Researcher: How does a nanobody grip a site where aromatic and aliphatic side chains lie along strands, with charged residues close by? The target is a bacterial DUF4288 domain-containing protein.

Its sequence: MTYSKNVAPYGWYVASYLLRFVELDQSGNDDPEKRFISWENTVLIKAQNLDEAYDKTVEIALAATEPYKGGEDGVNMQWVFEGLTDILPIYEELGDGAEIMWAEYGPRKLRNIRKRIREKSEMYQ

The starting nanobody: QLQLVESGGGLVQAGGSLRLSCTASGSPDAMGWFRQGPGKEREFVASIRWSTGNTYYVDSVKGRFTISRDNAKNTLYLQMNSLKSEDTAVYYCAAFVQPGLAPDAHWGKGTRVTVSS

The two are predicted to dock like this:
């Protein structure tokens, strides 16, 4: 085995974190049954170990949470940091074709697997 | 600065249908509809992730409302069928643009929908 679990041999980690969109003047912003828009960001982190990578990710995410006034009416808004959803060491040197993340899905009918597939022309926004 | 222009609001009888439109001046990463009824706080109605077309709805409108988009026109639609008096509200278009660490959120001025019984 040429790798150690949870250790990035080239010092790179991929980390994902969730932000929740809150209108600050509304009631029930801490109610777990209320629906909120959420946003998951994924970032590259250079770190000596997973603990450092985790802490750096929290710092990056918190930098995104400054309250602000939005829209013509000046509505008080905030993206609230909820936490990390994942952090993984990247075991390959960064470069063309390097694997940085993966996901496994449970068994599904072939037609449903194929519903996720987009044609090249559909990749343009 | 991203600008959002809503249209399509109006007066409609219960059981009727109405289609709202919202045109964005740029290319948002997500768009959605919120509404604020008389004496109520603004609430989420529906959203769509612009890149994938994935849609999300509040339970009270599932099966009755359909959110959709036209990427070429940067336009968001809300088809509202089987309207009820509780759907009476000002409907706001929202757009989210990823400027790095957190999306920038933008709101339209709203379009009024009144459902009479």

Modeller: It has to cover the greasy surface without stranding polar groups away from water or a partner. The complexes here are modelled, and the binding outcomes are predicted from them, with nothing measured. Numbering is sequential along each chain and follows no antibody scheme.

Researcher: Is the D29F/A102I mutant predicted to be the better binder?

Modeller: No, it is predicted worse than the start, which remains the working design. There, binder Asp29 rests against target Trp39, and binder Ala102 against target Ala64 and Trp79. The mutant cannot be placed reliably, so crowding by its larger side chains is only a guess.

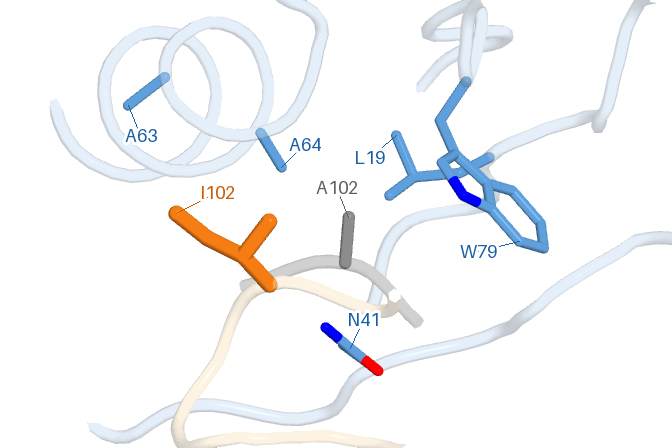
Binder mutation A102I, with the old side chain gray, the new one orange, and target residues, including Ala64 and Trp79, blue. Only one of the repeated predictions is pictured each time, with dashes for its possible hydrogen bonds; a bond that most other predictions lack is treated as absent in the text.

Researcher: Does T52D/A105V bind less well than the working design?

Modeller: No, it is predicted to bind better, and both mutations carry forward. Binder Ala105 touches only target Phe21, whereas valine also reaches Met77 and Trp79, plausibly filling out a hydrophobic patch. Binder Thr52 grazes target Arg118, and the aspartate has no lasting contact. Valine is the likelier contributor, but the pairing leaves that open.

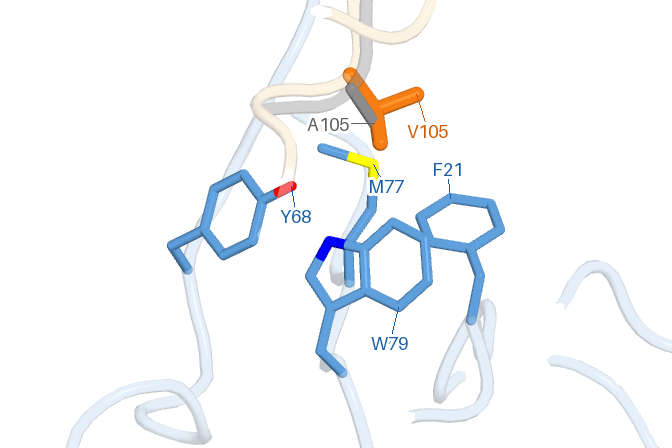
A105V beside target Phe21, Tyr68, Met77 and Trp79.

Researcher: Does Q98P/A102R sacrifice binding strength?

Modeller: Yes, predicted strength falls. Binder Gln98 lies against target Trp39 and hydrogen-bonds to Asn41, while binder Ala102 touches target Trp79. The mutant has no dependable placement, but proline lacks glutamine's amide, and arginine would bring bulk and charge where a methyl group sits.

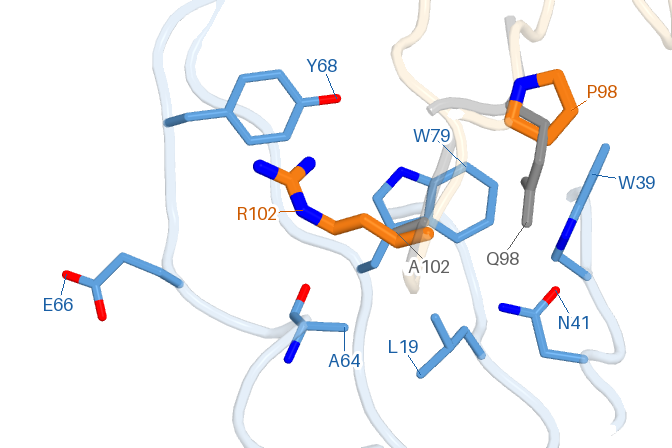
Q98P/A102R near target Trp39, Asn41, Ala64 and Trp79.

Researcher: Should S51G/V105Y be avoided?

Modeller: Yes, predicted binding drops. Binder Gly51 keeps serine's backbone hydrogen bond to target Arg118. Binder Tyr105 stays on target Phe21 but trades Met77 and Trp79 for Ile37, and binder Phe96 loses target Phe21 and Ile37. The new ring may displace Phe96, a cost that contacts gained elsewhere apparently fail to repay.

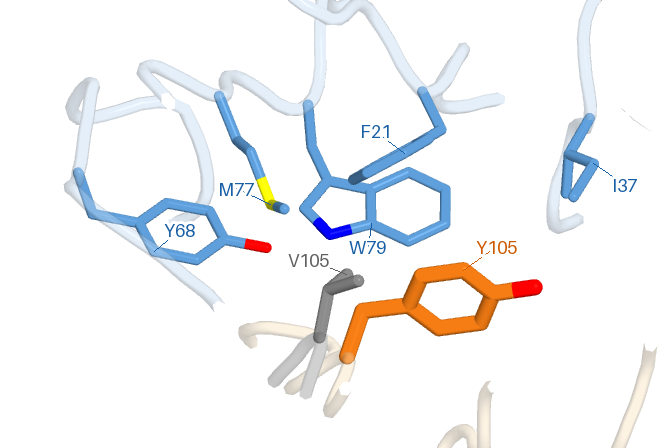
V105Y among target Phe21, Ile37, Met77 and Trp79.

Researcher: Is A30S/A102P predicted to improve on the working design?

Modeller: No, it is predicted far worse. Binder Ala30 and Ala102 meet target Trp39 and Trp79, respectively. Serine adds polarity beside a ring and proline constrains the backbone. Either could hurt, but there is no trustworthy mutant complex to inspect.

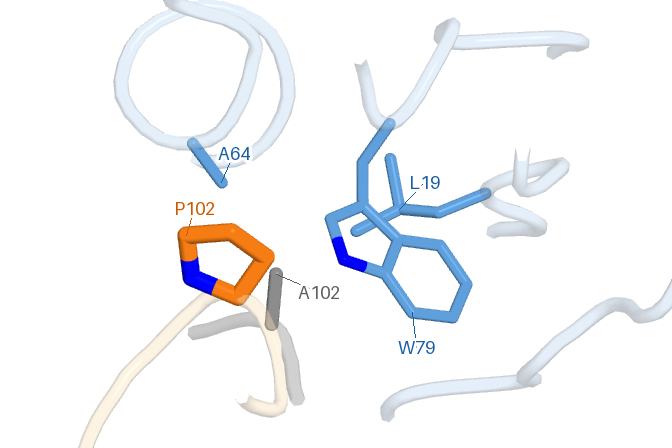
A102P with target Leu19, Ala64 and Trp79.

Researcher: Does R49I/A102P bind the target less well?

Modeller: Yes, far less well in the prediction, and its position on the target is uncertain. Binder Arg49 has no persistent contact to lose, unlike Ala102 against target Trp79. Suspicion falls on the proline shared with the previous mutant, though neither isolates it.

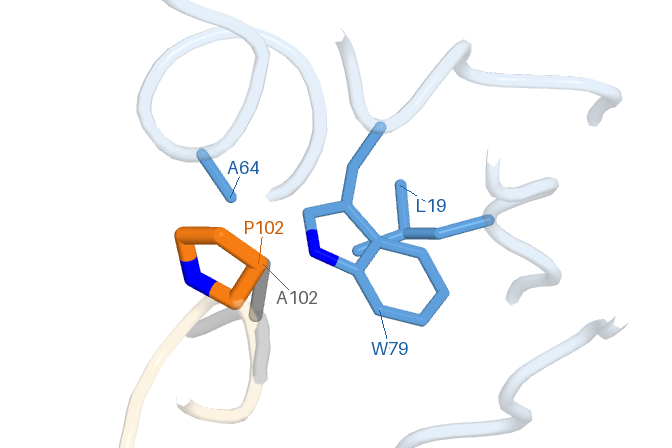
A102P near target Leu19, Ala64 and Trp79.

Researcher: Does G100T/P103E cost binding strength?

Modeller: Yes, computed strength declines. Binder Gly100 only brushes target Asn41, but binder Pro103 nestles against target Trp39 and Trp79, with a backbone hydrogen bond to the latter. No reliable arrangement emerges for the mutant. Glutamate is probably a poor substitute for a nonpolar ring beside tryptophans.

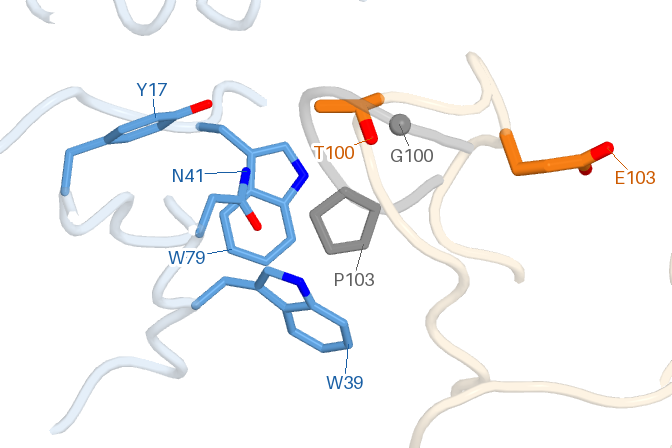
G100T/P103E laid onto the working design's pose, with target Tyr17, Trp39, Asn41 and Trp79.

Researcher: Is Q98R/L101Y one to avoid?

Modeller: Yes, modelled binding weakens. Binder Arg98 still touches target Trp39 but lacks glutamine's hydrogen bond to Asn41. Binder Tyr101 keeps leucine's backbone bond to target Asn41 while shifting along the target helix from Ala63 and Ala64 to Ile60. Binder Ser51 also loses its backbone bond to target Arg118, so missing hydrogen bonds may explain the drop.

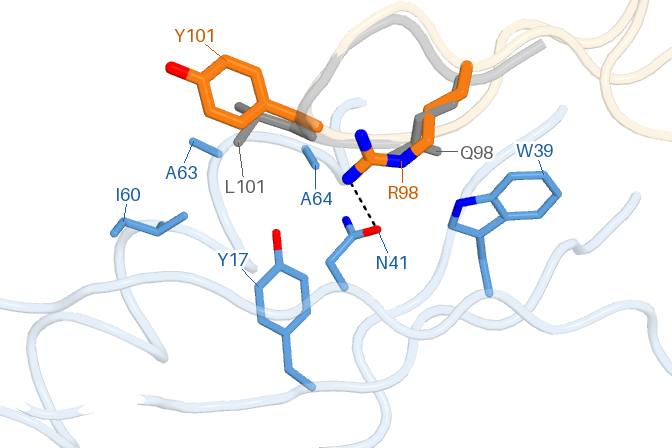
Q98R/L101Y with target Trp39, Asn41, Ile60, Ala63 and Ala64.

Researcher: Is A102L/V105W expected to be the better binder?

Modeller: No, it is predicted far worse. Binder Ala102 and Val105 both adjoin target Trp79, with the valine also against Phe21 and Met77. Enlarging both may overfill that space, although the mutant's placement is too uncertain to show it.

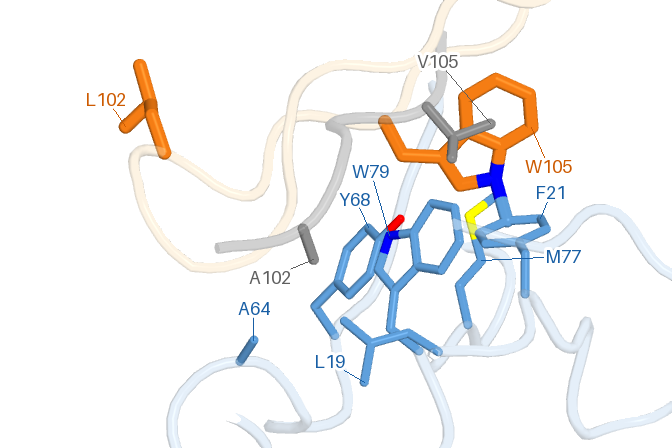
A102L/V105W near target Phe21, Ala64, Met77 and Trp79.

Researcher: Does F96L/Q98D bind less well than the working design?

Modeller: Yes, predicted binding is far poorer. Binder Phe96 spans target Phe21, Ile37, Trp39 and Trp79, and binder Gln98 bonds to target Asn41. The new contacts are unresolved, but leucine would presumably cover less surface, and aspartate would put a shorter, charged side chain beside Trp39.

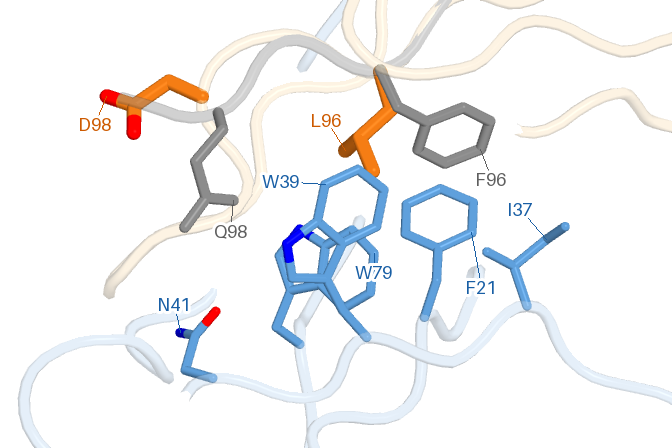
F96L/Q98D laid onto the working design's pose, with target Phe21, Ile37, Trp39, Asn41 and Trp79.

Researcher: Does P103L/V105I sacrifice strength?

Modeller: Yes, the predicted loss is large, and no convincing complex forms. Binder Pro103 and Val105 share target Trp79 as a partner. Isoleucine is only a little bigger than valine, so I suspect the loss of proline's rigid ring, but the effects cannot be separated.

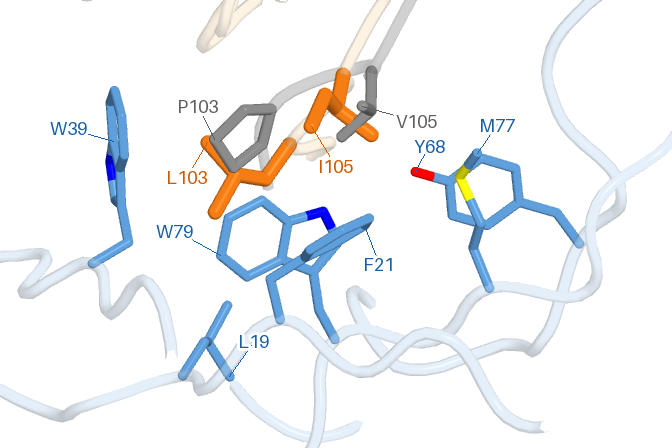
P103L/V105I beside target Phe21, Trp39, Met77 and Trp79.

Researcher: Should Q98T/V105M be avoided?

Modeller: Yes, binding is predicted to drop. Threonine may be too short to copy binder Gln98's bond to target Asn41, and flexible methionine may fit target Phe21, Met77 and Trp79 less neatly than valine. Both are inferences, since the mutant's binding geometry is unsettled.

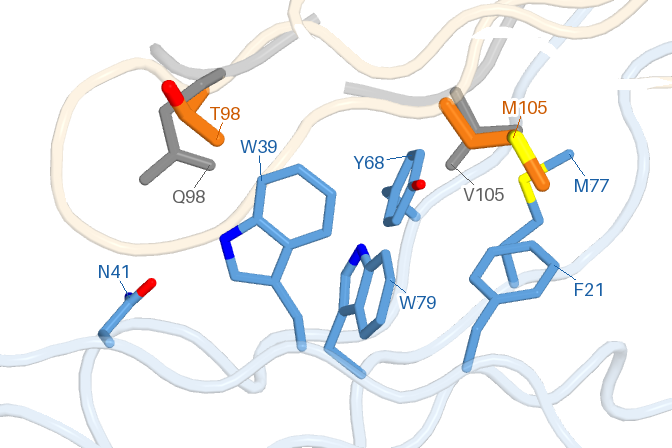
Q98T/V105M with target Phe21, Trp39, Asn41, Met77 and Trp79.

Researcher: Is A30S/G100Y predicted to bind better?

Modeller: No, it is predicted worse, with no clear placement. Binder Ala30 touches target Trp39, and binder Gly100 just skims target Asn41. A hydroxyl may suit the tryptophan less than a plain methyl does, or the binder's loop may need glycine's flexibility.

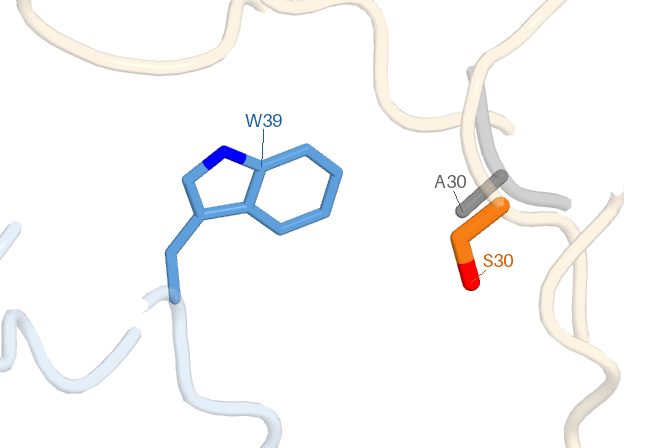
A30S beside target Trp39.

Researcher: Does D29A/G100A bind less well?

Modeller: Yes, according to the prediction. Binder Ala29 touches target Trp39 as aspartate does, while binder Ala100 loses glycine's faint contact with target Asn41. Binder Ala102 gains target Ala64, but binder Ala30 and Phe96 part from target Trp39 and Phe21, respectively. Even small substitutions seem able to shift their neighbours.

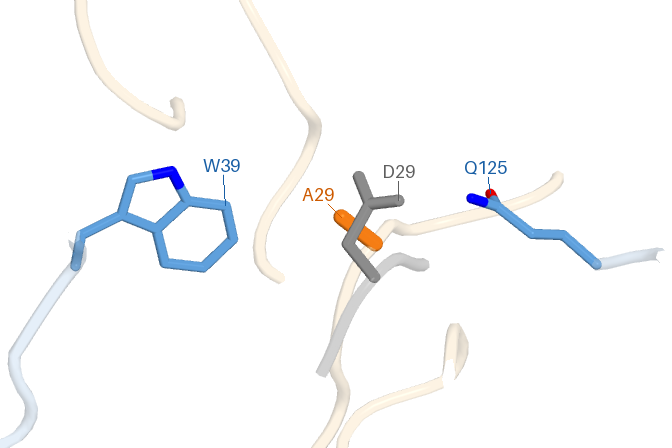
D29A with target Trp39 and Gln125.

Researcher: Does Q98R/V105P give up binding strength?

Modeller: Yes, predicted strength is lower. At stake are binder Gln98's bond to target Asn41 and binder Val105's fit against target Phe21, Met77 and Trp79. This mutant cannot be positioned with confidence, but arginine lacks that bond in Q98R/L101Y, and proline may distort the loop.

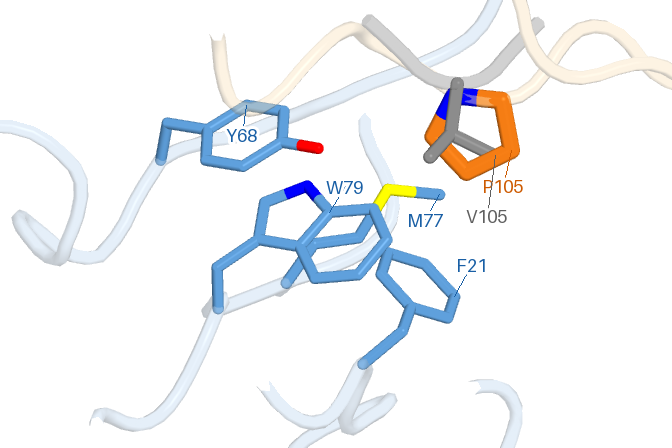
V105P near target Phe21, Tyr68, Met77 and Trp79.

Researcher: Should a designer steer clear of P103L/V105F?

Modeller: Yes, computed binding falls. Binder Leu103 keeps target Trp39 and Trp79 and adds Leu19, but loses proline's backbone bond to Trp79. Binder Phe105 keeps target Phe21 and Met77 and gains a backbone bond to Tyr68, yet leaves Trp79. Binder Leu101 also loses its bond to target Asn41, and binder Phe96 its contact with target Phe21. The added bulk appears to unseat the loop.

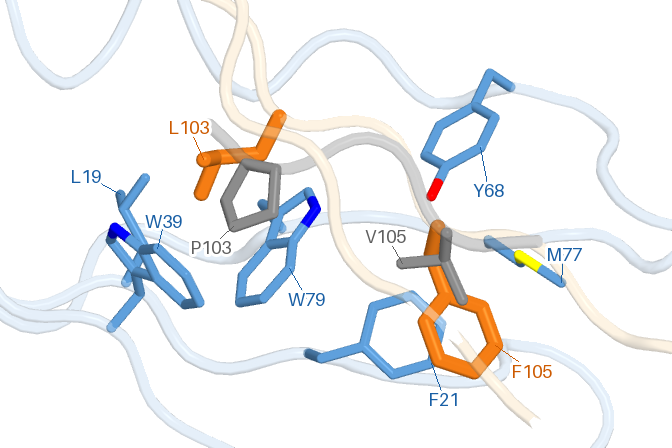
P103L/V105F among target Leu19, Phe21, Trp39, Tyr68, Met77 and Trp79.

Researcher: Is A30L/T55A predicted to be the better binder?

Modeller: Yes, it is predicted better and becomes the working design. Binder Leu30 keeps alanine's contact with target Trp39 and extends to Ile37, plausibly burying more hydrophobic surface. Binder position 55 has no stable contact either way. Meanwhile, binder Leu101 gains a backbone bond to target Tyr17 and moves from target Ala63 and Ala64 to Ile60. Leu30 offers the simpler explanation, though it is not tested alone.

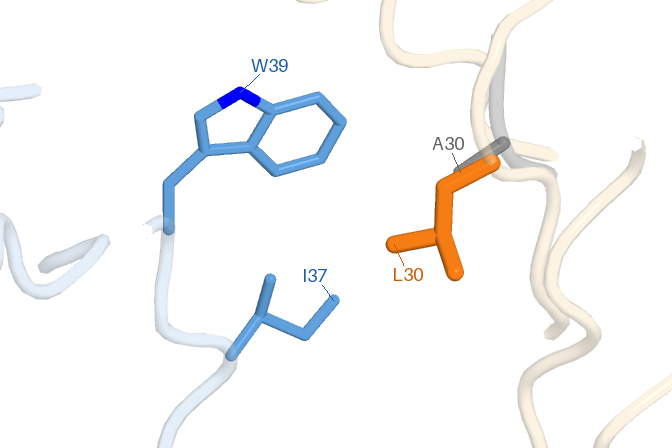
A30L beside target Ile37 and Trp39.

Researcher: Does N54T/P99T bind less well than that design?

Modeller: No, it is predicted to bind better, and both mutations are kept. Neither binder position holds a lasting contact before or after, so the contacts do not explain the gain.

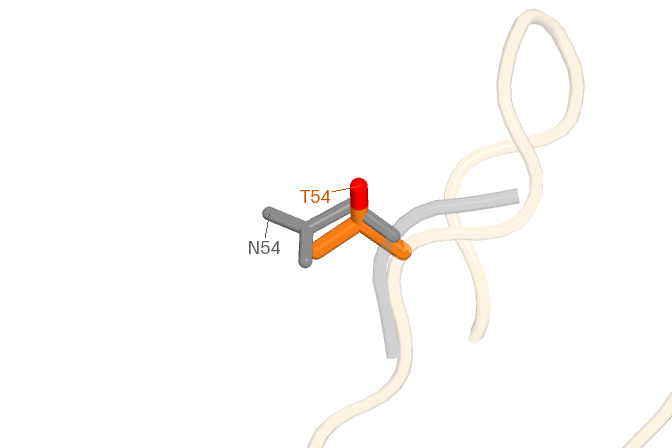
N54T, with no target residue near enough to be drawn.

Researcher: Which design is best overall?

Modeller: The one carrying A30L/T52D/N54T/T55A/P99T/A105V. It is predicted to bind far better than the start, with a confidently modelled interface.

Its sequence: QLQLVESGGGLVQAGGSLRLSCTASGSPDLMGWFRQGPGKEREFVASIRWSDGTAYYVDSVKGRFTISRDNAKNTLYLQMNSLKSEDTAVYYCAAFVQTGLAPDVHWGKGTRVTVSS

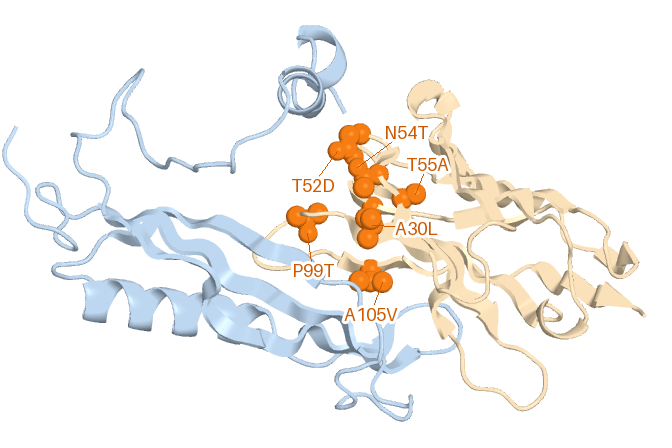
The whole final complex, with the target pale blue, the binder pale orange, and side chains that differ from the start as orange spheres.

Researcher: What does this target want from a binder?

Modeller: The predictions favor closely fitted hydrophobic cover for target Phe21, Ile37, Trp39, Met77 and Trp79. On the binder, that means aromatic Phe96 and Trp107, aliphatic Leu30, small Ala102, rigid Pro103 and compact Val105. They also favor a neutral amide at binder Gln98, bonding to target Trp39 and Asn41, and binder Leu101 against the helix, its backbone bonding to target Tyr17 and Asn41.

Other modelled contacts go untested by mutation, as does Trp107. Binder Phe34 and Phe44 cover target Ile37, binder Glu41 hydrogen-bonds to target Ser27, and binder Arg42, Asp59 and Lys109 form salt bridges with target Glu23, Arg35 and Glu72, respectively.

Within the binder, the predictions argue against replacing Phe96, Gln98, Gly100 or Pro103, enlarging Ala102, going beyond valine's size at 105, or putting serine at 30. Because every mutation comes paired with another, these are trends: extra hydrophobic bulk looks useful where it reaches more of the target while the loop keeps its hydrogen bonds and aromatic contacts.